# Designing a Helical Minibinder Against a DUF4913 Domain Protein

## The chemical problem

The target is a DUF4913 domain-containing protein from Actinomycetaceae. The binder is a 68-residue minibinder that meets it with two helices. Structures and binding effects alike are computed here; nothing has been measured, so whether any of these designs binds is unknown.

Target sequence: MNDDLEKENEHKEAGAATPELLYPDAPTWFEDYLSYLYRRDLGRSTTLWCERWFDHPEALTRIQILWRSWEAVRQGDAMTGLAVWFVNVADPMMRELFSPEGTFKRCIDRHEVRTPDKEHLPFQPYYEELRQDFHMNT

Starting binder sequence: SERLRRLKEELYATRDRILDALAGLIEIVETGSKDTARAGALDAELQAAEVRFRDVRRAVRAEEARLQ

This is the structural model for those sequences.
């Protein structure tokens, strides 16, 4: 989760996991690094990107994950670590975000949400009266 | 401004150095090459290009701010 709130950033978990970050937050890292590494023709229907990407919760979450995983790779010594990260982590996530079926699908000329997506995947409660304990201590 | 234009030229040049080094490293990963000397040289170039790109990006931000 992208948290700019001082209280949440003062939590012990944040201090314990990040000795020396190269970038202070995901938006700065995106603006000063990642955005320059994906050269795309955004006039084509197969690749979409919204300039207000941070207003799409799915994009914000993925860019936050990408930033922190990048920072972790940069702390390591593996000569191919960033190449592996690019192929296995960044490209699949960015492909999902670029997708014409993805979170930017309604952002043709500008940030636009005419028909909101569902807040969550739909479900009915599982059948309470038909539940069985399939998990036995064995 | 002429300084901003020169900085942006260097910005894109160093971005292209990053992409070229990454392409070489990706090739090594995808082919399973054991050429550790080449991987080391590409990784060193990647790190140097990233440092330079970061420095130039900061200079671009500073120059844009001064011109406001």
């Amino acid at each position: 989760m992208n948290d700019d709130l001082e209280k949440e950033n003062e939590h012990k978990e944040a201090g314990a996991a990040t000795p020396e970050l190269l970038y202070p937050d995901a938006p700065t890292w995106f603006e000063d690094y990642l955005s320059y590494l994906y050269r795309r023709d955004l006039g084509r229907s197969t690749t979409l990107w919204c300039e207000r990407w941070f207003d799409h919760p799915e994009a914000l979450t993925r860019i936050q994950i990408l930033w922190r995983s990048w920072e972790a790779v940069r702390q390591g010594d593996a000569m191919t670590g960033l190449a592996v990260w690019f192929v296995n982590v960044a490209d699949p996530m960015m492909r999902e975000l670029f997708s014409p079926e993805g979170t930017f699908k309604r952002c043709i000329d500008r940030h636009e949400v005419r028909t909101p997506d569902k807040e969550h995947l739909p479900f009915q409660p599982y059948y309470e009266e038909l539940r069985q304990d399939f998990h036995m201590n064995t | 401004s002429e300084r901003l234009r020169r900085l942006k030229e260097e910005l894109y040049a160093t971005r292209d150095r990053i992409l070229d080094a990454l392409a070489g490293l990706i090739e090594i990963v995808e082919t399973g090459s054991k050429d550790t000397a080449r991987a080391g040289a590409l990784d060193a170039e990647l790190q140097a290009a990233e440092v330079r790109f970061r420095d130039v990006r900061r200079a671009v931000r500073a120059e844009e701010a001064r011109l406001q």

The site on the target is mixed. Tyr33, Tyr36 and Trp70 offer aromatic surface. Leu37, Leu82, Ala83, Val84, Phe86 and Val87 form a greasy stretch, with Met79 and Thr80 at one end. Charge sits around this surface: Glu31 and Asp32 are acidic, Arg39 and Arg74 basic. A binder has to cover the hydrophobic parts and still answer the charges.

In the starting design, helix 1 of the binder lays Leu11 and Tyr12 on target Tyr36, Leu19 on Leu37, Leu22 on Leu82 and Phe86, and Ile26 on Ala83 and Val87. Helix 2 brings Ala39 and Asp43 to Met79, Leu46 to Leu82, Glu50 to Tyr33 and Arg74, and Phe53 to Tyr36. Binder Arg57 and Arg61 form salt bridges with the acidic pair.

Each trial below changes the reference, meaning the best design so far. Try guessing each result from the heading before reading on.

## Trial 1: Glu30→Arg/Glu50→Leu

Glu30 is near the end of helix 1 and Glu50 is in the middle of helix 2. Together the two mutations are predicted to improve binding, and both are carried forward. Glu50 makes a hydrogen bond to target Tyr33 and a salt bridge with Arg74; Leu50 gives these up and packs on Tyr33 and Trp70. Residue 30 has little contact either way. A plausible reason is that a greasy side chain suits this aromatic patch better than a charged one, though the pair is not separated here.

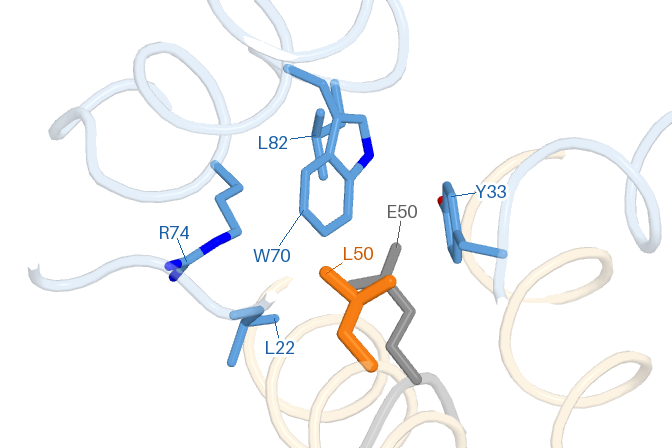
Close-up of Glu50→Leu, old side chain gray and new one orange, with target residues Leu22, Tyr33, Trp70, Arg74 and Leu82 in blue. The close-ups each come from a single predicted structure, whose polar contacts are dashed; only those that persist from model to model count as bonds in the text.

## Trial 2: Gly40→Ala/Asp43→Asn

Both residues lie early in helix 2, facing target Met79. The change is computed to be neutral, and the reference stays as it was. Asn43 packs on Met79 just as Asp43 does, and residue 40 only grazes it before and after. Asp and Asn are nearly the same size, which probably explains why so little changes beside an uncharged methionine.

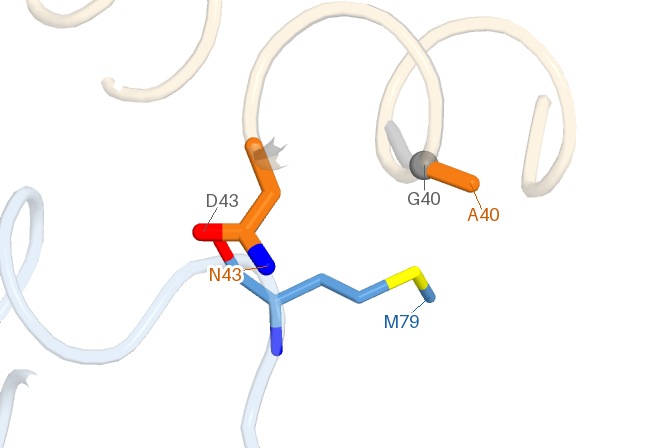
Close-up of Gly40→Ala and Asp43→Asn, with target residue Met79.

## Trial 3: Gly24→Lys/Asp43→Asn

Here the Asp43 mutation returns with a different partner, Gly24 in helix 1. Predicted affinity is essentially unchanged, so neither mutation is kept. Residue 24 does not touch the target as Gly or as Lys, and Asn43 again packs on Met79. The likely reading is that a side chain pointing away from the target has little to offer or to spoil.

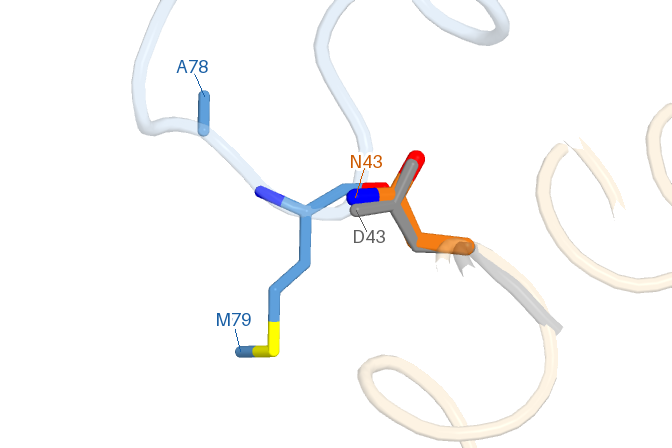
Close-up of Asp43→Asn, the old binder laid onto the new pose, with target residues Ala78 and Met79.

## Trial 4: Asp43→Ser/Leu50→Lys

Both mutations are in helix 2, one at the Met79 end and one on the aromatic patch. The pair is predicted to bind much more weakly, and the reference is retained. Ser43 still packs on Met79. Lys50 keeps Trp70 but loses Tyr33, and hydrogen bonds from Gln47 to the backbone of target Arg74 and from Arg57 to Tyr36 disappear. Placing a positive charge in a hydrophobic spot close to Arg74 is a probable cause.

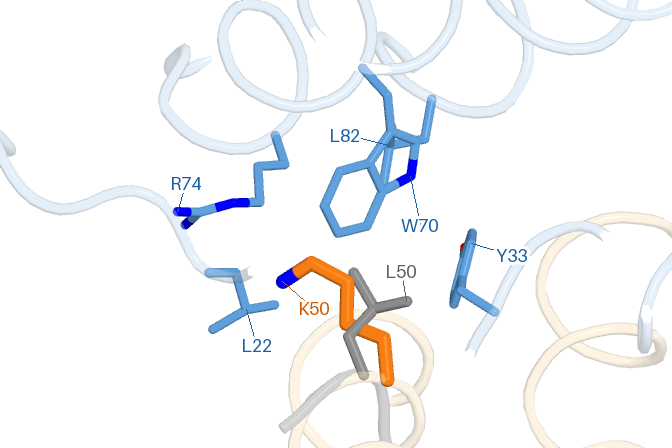
Close-up of Leu50→Lys, with target residues Leu22, Tyr33, Trp70, Arg74 and Leu82.

## Trial 5: Leu19→Glu/Thr31→Ser/Asp43→Asn

Leu19 is in the middle of helix 1, Thr31 near that helix's end, and Asp43 in helix 2. Predicted affinity increases, and all three mutations enter the reference. Leu19 packs on target Leu37, whereas Glu19 forms a salt bridge with Arg39. Residue 31 has no steady contact, and Asn43 keeps its place on Met79. Opposite charges attract, so the new salt bridge is the likeliest source of the gain, although no variant here tests Glu19 alone.

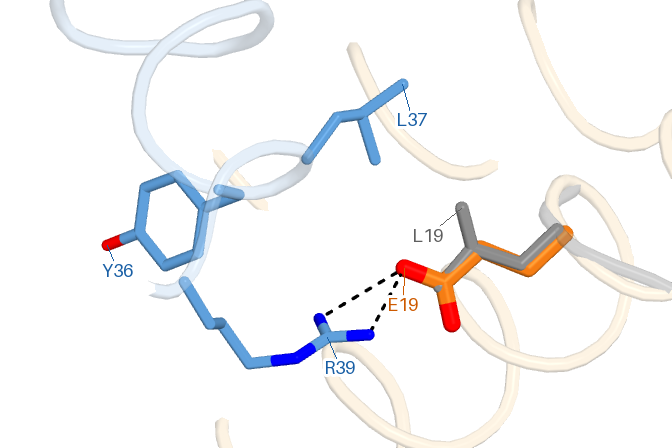
Close-up of Leu19→Glu, with target residues Tyr36, Leu37 and Arg39.

## Trial 6: Glu19→Gln/Asn43→Gln/Arg54→Phe

The third residue, Arg54, sits in helix 2 and packs on target Leu22 and Tyr23. The triple mutation is expected to hurt binding badly, and the reference does not move. The prediction no longer settles on a reliable binding arrangement, so the new contacts cannot be read. Gln19 lacks the charge that pairs with Arg39, and Phe54 lacks the charge of arginine; either loss may matter, but the trial cannot say which.

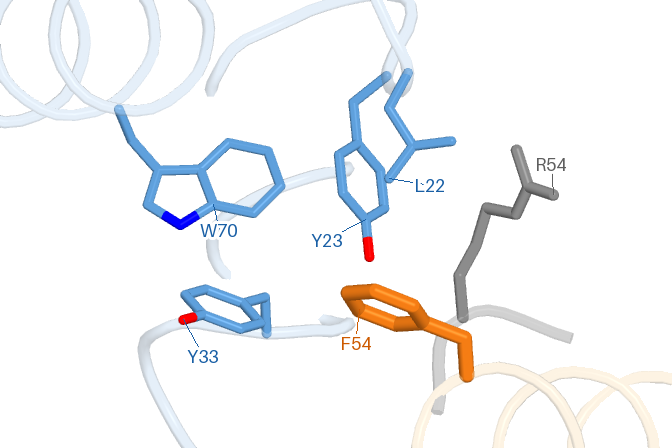
Close-up of Arg54→Phe, with target residues Leu22, Tyr23, Tyr33 and Trp70.

## Trial 7: Thr14→Ile/Ala49→Leu/Val56→Thr

One mutation is in helix 1 and two are in helix 2. Their combined effect on binding is predicted to be negligible, and none is adopted. All three positions lack steady contact with the target, before and after, which fits the result. Small shifts appear elsewhere: binder Asp16 forms a salt bridge with Arg39, and Arg61 packs on Asp32, with no visible benefit.

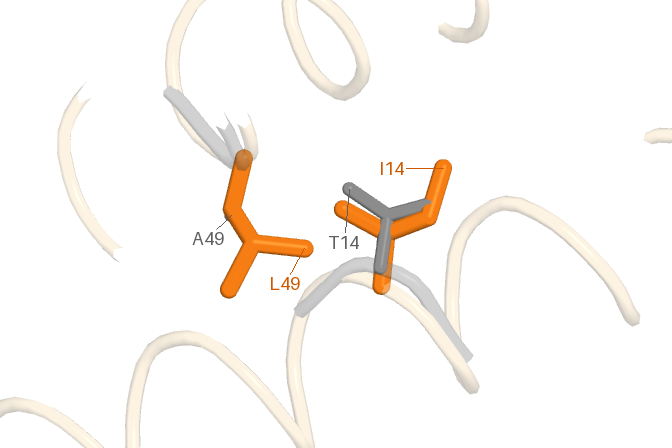
Close-up of Thr14→Ile and Ala49→Leu, where no target residue is close enough to be drawn.

## Trial 8: Arg15→Lys/Phe53→Tyr

Arg15 in helix 1 and Phe53 in helix 2 both face target Tyr36. These mild-looking swaps are computed to be strongly unfavorable, and the reference holds. Arg15 hydrogen-bonds to the backbone of Tyr36 and packs on Tyr36, Leu37 and Arg39; Lys15 keeps only the packing on Tyr36. Tyr53 gains a hydrogen bond to the backbone of Asp32 but leaves Tyr36. Leu11 and Tyr12 also lose Tyr36, and Glu19 loses its salt bridge. The lost contacts around Tyr36 probably outweigh the new ones.

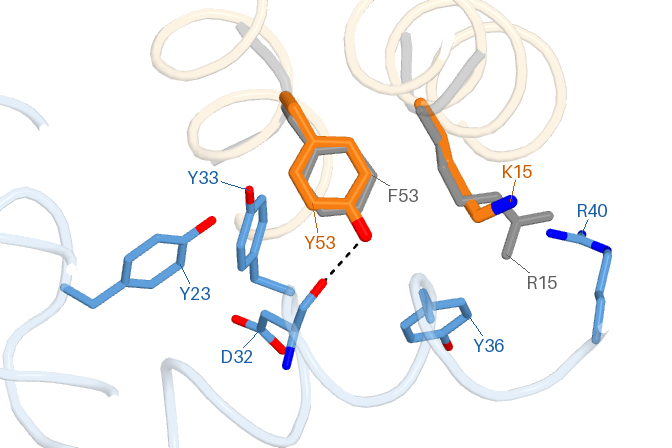
Close-up of Arg15→Lys and Phe53→Tyr, the old binder laid onto the new pose, with target residues Tyr23, Asp32, Tyr33, Tyr36 and Arg40.

## Trial 9: Leu22→Val/Arg54→Phe

Leu22 is the helix 1 residue that packs on target Leu82 and Phe86, and Arg54→Phe appears again. The pair is predicted to impair binding severely, so the reference is unchanged. Once more the computed complex is too uncertain for its contacts to be trusted. Valine is smaller than leucine and may fill the space over Leu82 and Phe86 less well, but the share of each mutation is unknown.

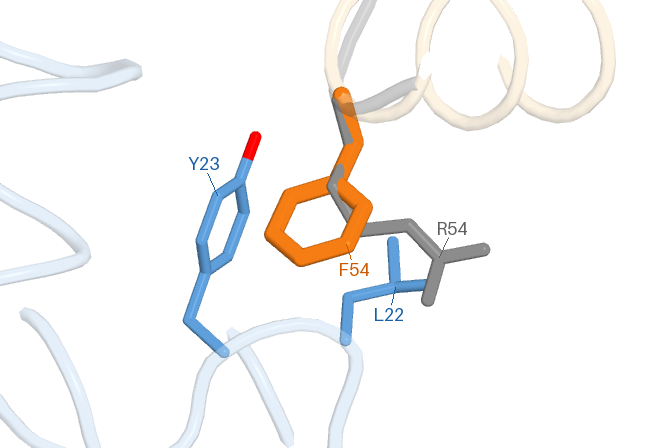
Close-up of Arg54→Phe, the variant laid onto the earlier design's pose, with target residues Leu22 and Tyr23.

## Trial 10: Ile18→Met/Leu25→Val/Arg54→Ile

Two helix 1 residues change along with Arg54. Predicted affinity drops sharply, and the reference remains. Here the pose is readable. Met18 packs on Tyr33 and Leu37, and Val25 on Met79 and Ala83, both closer than before. Ile54, however, only grazes Leu22, Tyr23 and Trp70, where Arg54 packs firmly on the first two. The shorter side chain at 54 is a reasonable suspect, though not an isolated one.

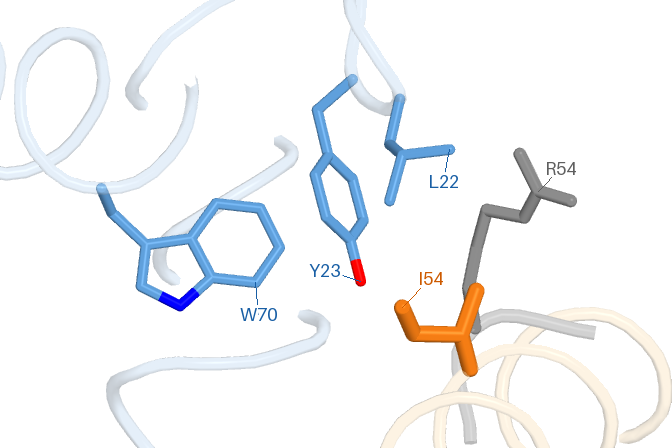
Close-up of Arg54→Ile, with target residues Leu22, Tyr23 and Trp70.

## Trial 11: Leu22→Ile/Leu25→Met/Arg61→Ala

Two mutations are in helix 1, and Arg61 lies toward the end of helix 2. Together they are predicted to bind more weakly, and the reference is kept. Ile22 holds Phe86 but loses Leu82. Met25 packs on Thr80 and Ala83, which Leu25 only brushes. Ala61 has no charge, so the salt bridges from Arg61 to target Glu31 and Asp32 are gone, which may well account for part of the loss.

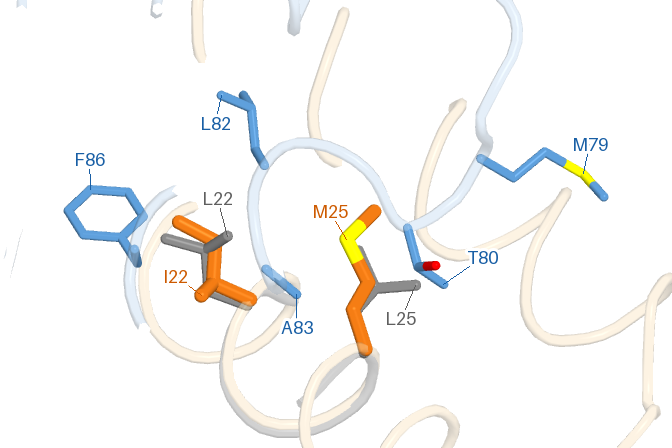
Close-up of Leu22→Ile and Leu25→Met, with target residues Met79, Thr80, Leu82, Ala83 and Phe86.

## Trial 12: Leu11→Tyr/Arg15→Leu/Ala39→Val

Leu11 and Arg15 sit in helix 1 over target Tyr36; Ala39 is in helix 2 against Met79. The combination is computed to be unfavorable, and none of it is retained. Tyr11 and Val39 keep the packing of the residues they replace. Leu15 packs on Tyr36 but loses the hydrogen bond to its backbone, as well as Leu37 and Arg39. Leucine's side chain cannot hydrogen-bond, which probably contributes.

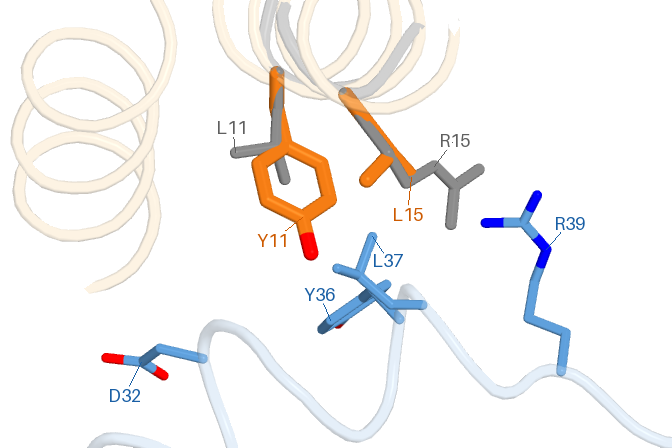
Close-up of Leu11→Tyr and Arg15→Leu, the old binder laid onto the new pose, with target residues Asp32, Tyr36, Leu37 and Arg39.

## Trial 13: Arg15→Met/Ile28→Val/Arg30→Asp

All three mutations are in helix 1. They are expected to hurt binding, and the reference stands. Met15 packs on Tyr33, Tyr36 and Leu37, yet it too lacks the hydrogen bond to the Tyr36 backbone, a likely part of the cost. Residues 28 and 30 have little contact in either version. Elsewhere Leu22 loses Phe86 and Gln47 loses its hydrogen bond to the Arg74 backbone, while Asp16 gains a salt bridge with Arg39.

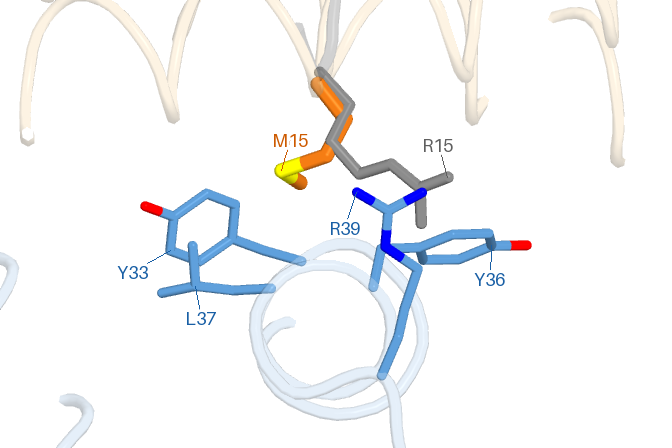
Close-up of Arg15→Met, with target residues Tyr33, Tyr36, Leu37 and Arg39.

## Trial 14: Leu22→Phe/Ile26→Ala/Leu50→Phe

Three residues in the hydrophobic core of the interface change at once, two becoming larger and one smaller. Binding is predicted to be far weaker, and the reference is untouched. Phe22 still packs on Leu82 and Phe86, and Phe50 even adds Arg74 and Leu82 to Tyr33 and Trp70. Ala26 barely reaches Ala83 and loses Val87, as expected of a small side chain. The contacts of the two phenylalanines do not explain so large a loss.

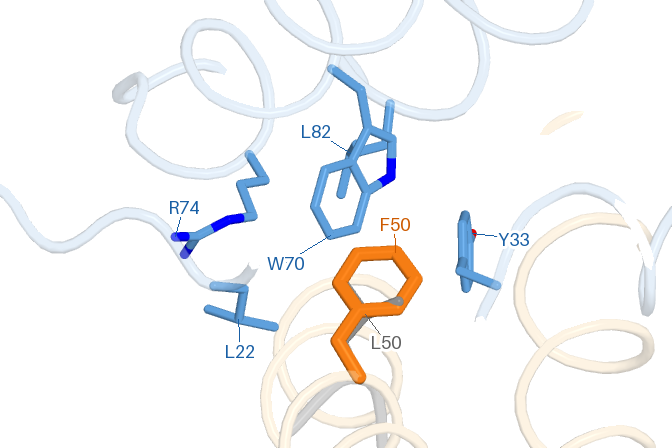
Close-up of Leu50→Phe, with target residues Leu22, Tyr33, Trp70, Arg74 and Leu82.

## Trial 15: Glu19→Leu/Lys34→Gly/Asn43→Tyr

This trial restores the original leucine at 19, changes Lys34 in the loop between the helices, and enlarges Asn43. Predicted affinity decreases, and the reference persists. Leu19 packs on Leu37 again but has no charge to pair with Arg39, a plausible cause. Tyr43 packs on Met79 and adds a hydrogen bond to the backbone of Gly76, without a net gain. Residue 34 does not touch the target, and Arg15 loses its hydrogen bond to the Tyr36 backbone.

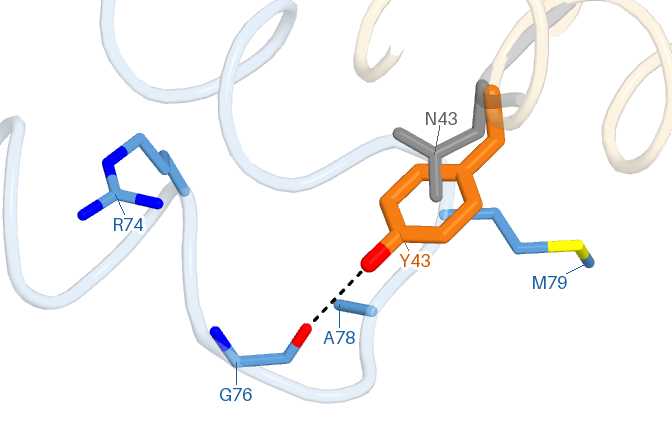
Close-up of Asn43→Tyr, with target residues Arg74, Gly76, Ala78 and Met79.

## Trial 16: Arg30→Met/Leu50→Val

The two positions from the first trial change again, now to other hydrophobic residues. The pair is predicted to bind more weakly, and the reference stays in place. Val50 keeps Trp70 but loses Tyr33, probably because it is shorter than leucine. Met30 makes no steady contact, and Arg30 made very little. New packing by Leu22 on Ala83 and Leu25 on Thr80 does not make up the difference.

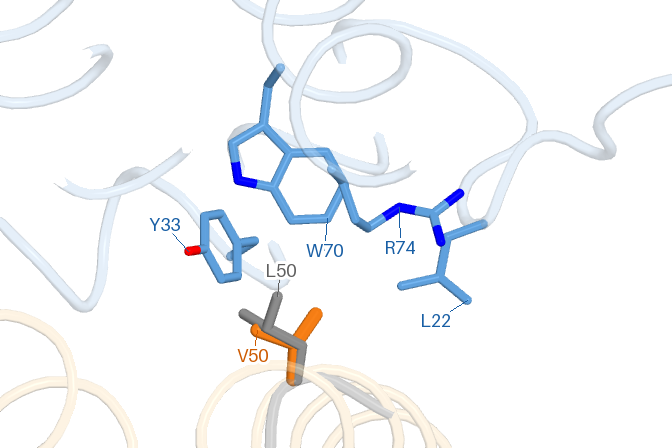
Close-up of Leu50→Val, the old binder laid onto the new pose, with target residues Leu22, Tyr33, Trp70 and Arg74.

## Trial 17: Glu19→Val/Gln47→Asn

Glu19 faces Arg39 from helix 1, and Gln47 faces Arg74 from helix 2. Changing both is computed to be unfavorable, and the reference is not replaced. Val19 only brushes Leu37 and has no salt bridge. Asn47, one carbon shorter than glutamine, barely touches Arg74 and loses the hydrogen bond to its backbone. Either lost polar contact could explain the drop.

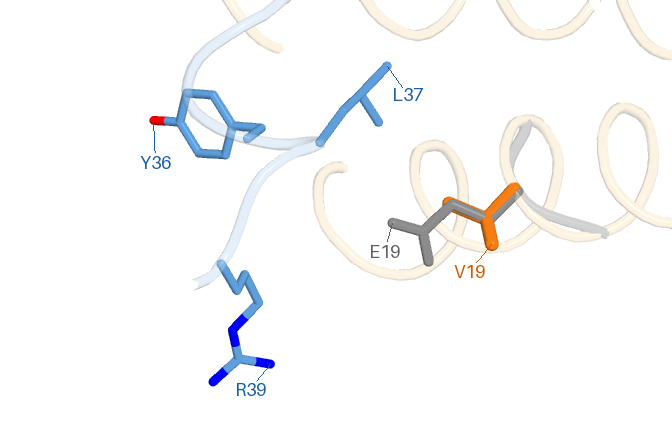
Close-up of Glu19→Val, with target residues Tyr36, Leu37 and Arg39.

## Trial 18: Asn43→Tyr/Leu46→Arg

Both residues are in helix 2, and Leu46 packs on target Leu82. The pair is predicted to impair binding severely, and the reference survives. No dependable pose emerges. Tyr43 did give a readable pose in trial 15, so suspicion falls on Arg46, which would set a charge against a greasy leucine. That remains an inference.

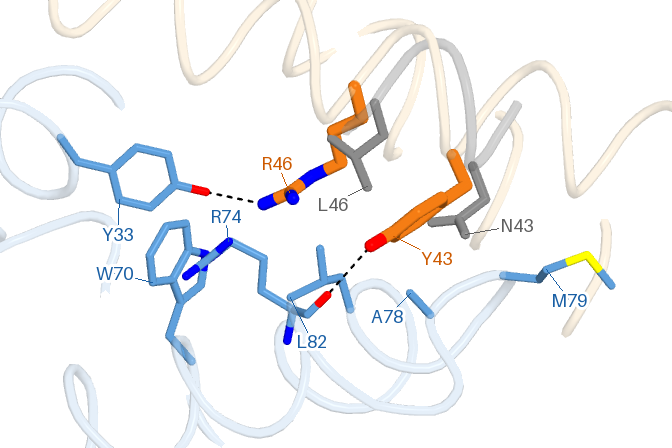
Close-up of Asn43→Tyr and Leu46→Arg, with target residues Tyr33, Trp70, Arg74, Ala78, Met79 and Leu82.

## Trial 19: Ala39→Arg/Phe53→Gln/Arg54→Asn

Three helix 2 residues change, at Met79, at the tyrosines and at Leu22/Tyr23 of the target. Predicted affinity falls steeply, and the reference is kept. The placement of the binder is again too doubtful to read. Gln53 is polar and not aromatic, so it likely makes a poorer partner for Tyr33 and Tyr36 than Phe53, but three changes at once leave the blame shared.

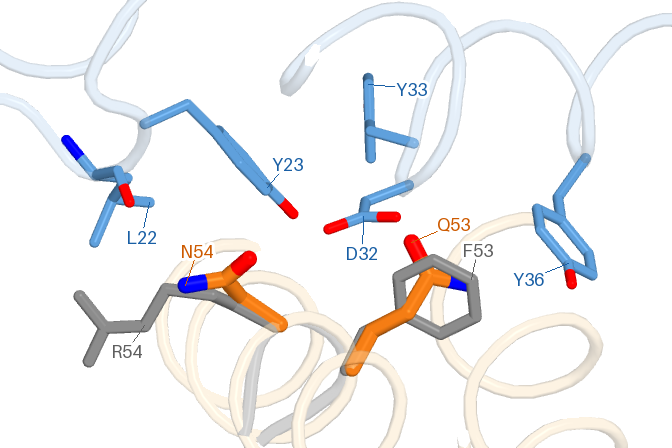
Close-up of Phe53→Gln and Arg54→Asn, the variant laid onto the earlier design's pose, with target residues Leu22, Tyr23, Asp32, Tyr33 and Tyr36.

## The best design

The overall best is the reference set in trial 5. It carries Leu19→Glu, Glu30→Arg, Thr31→Ser, Asp43→Asn and Glu50→Leu, and it is predicted to bind far more tightly than the starting design.

Final binder sequence: SERLRRLKEELYATRDRIEDALAGLIEIVRSGSKDTARAGALNAELQAALVRFRDVRRAVRAEEARLQ

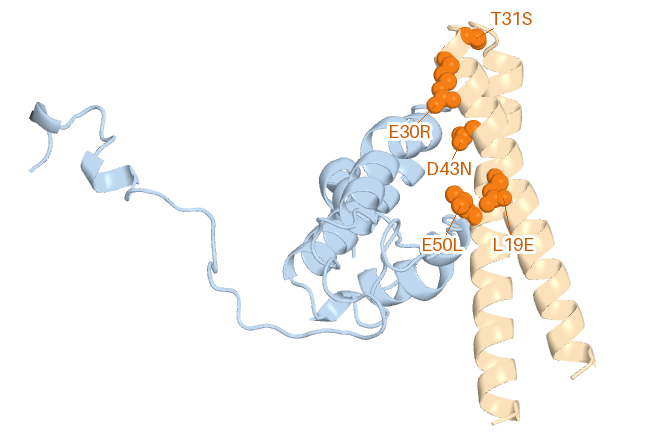
The whole final complex, target pale blue and binder pale orange, with the side chains that differ from the start as orange spheres.

## What this target wants from a binder

The predictions favor a hydrophobic center. Leucine at binder position 50, over Tyr33 and Trp70, fares better than Glu, Lys, Val or Phe, although each comparison includes other mutations. Leu22 and Ile26 cover Leu82, Ala83, Phe86 and Val87, and every trial that alters them loses, always in company. Leu46 on Leu82 and Phe53 on Tyr33 and Tyr36 look similar: hydrophobic at 46, aromatic without a hydroxyl at 53.

Around that center, the predictions favor charge and hydrogen bonding matched to the target. An acid at 19 suits Arg39; Leu, Val and Gln all accompany losses. Arginine at 15 reaches the Tyr36 backbone, and Lys, Leu and Met there all lose that bond in weaker designs. Arginine at 54, against Leu22 and Tyr23, is replaced by Phe, Ile or Asn only in much weaker designs. Arg57 and Arg61 answer Asp32, with Arg61 also reaching Glu31; position 57 is never varied. Gln47 adds a hydrogen bond to the Arg74 backbone.

Position 43, on Met79, tolerates Asp or Asn equally, while larger residues bring no predicted benefit. Positions without target contact, such as 14, 24, 49 and 56, offer little leverage. What the predictions advise against is charge on the hydrophobic center, shortened side chains where leucine or isoleucine fits, and the loss of polar partners at the rim. Extra contacts alone are no guarantee, as Phe50 shows. Since most mutations were tried in groups, the natural next step is to test them singly.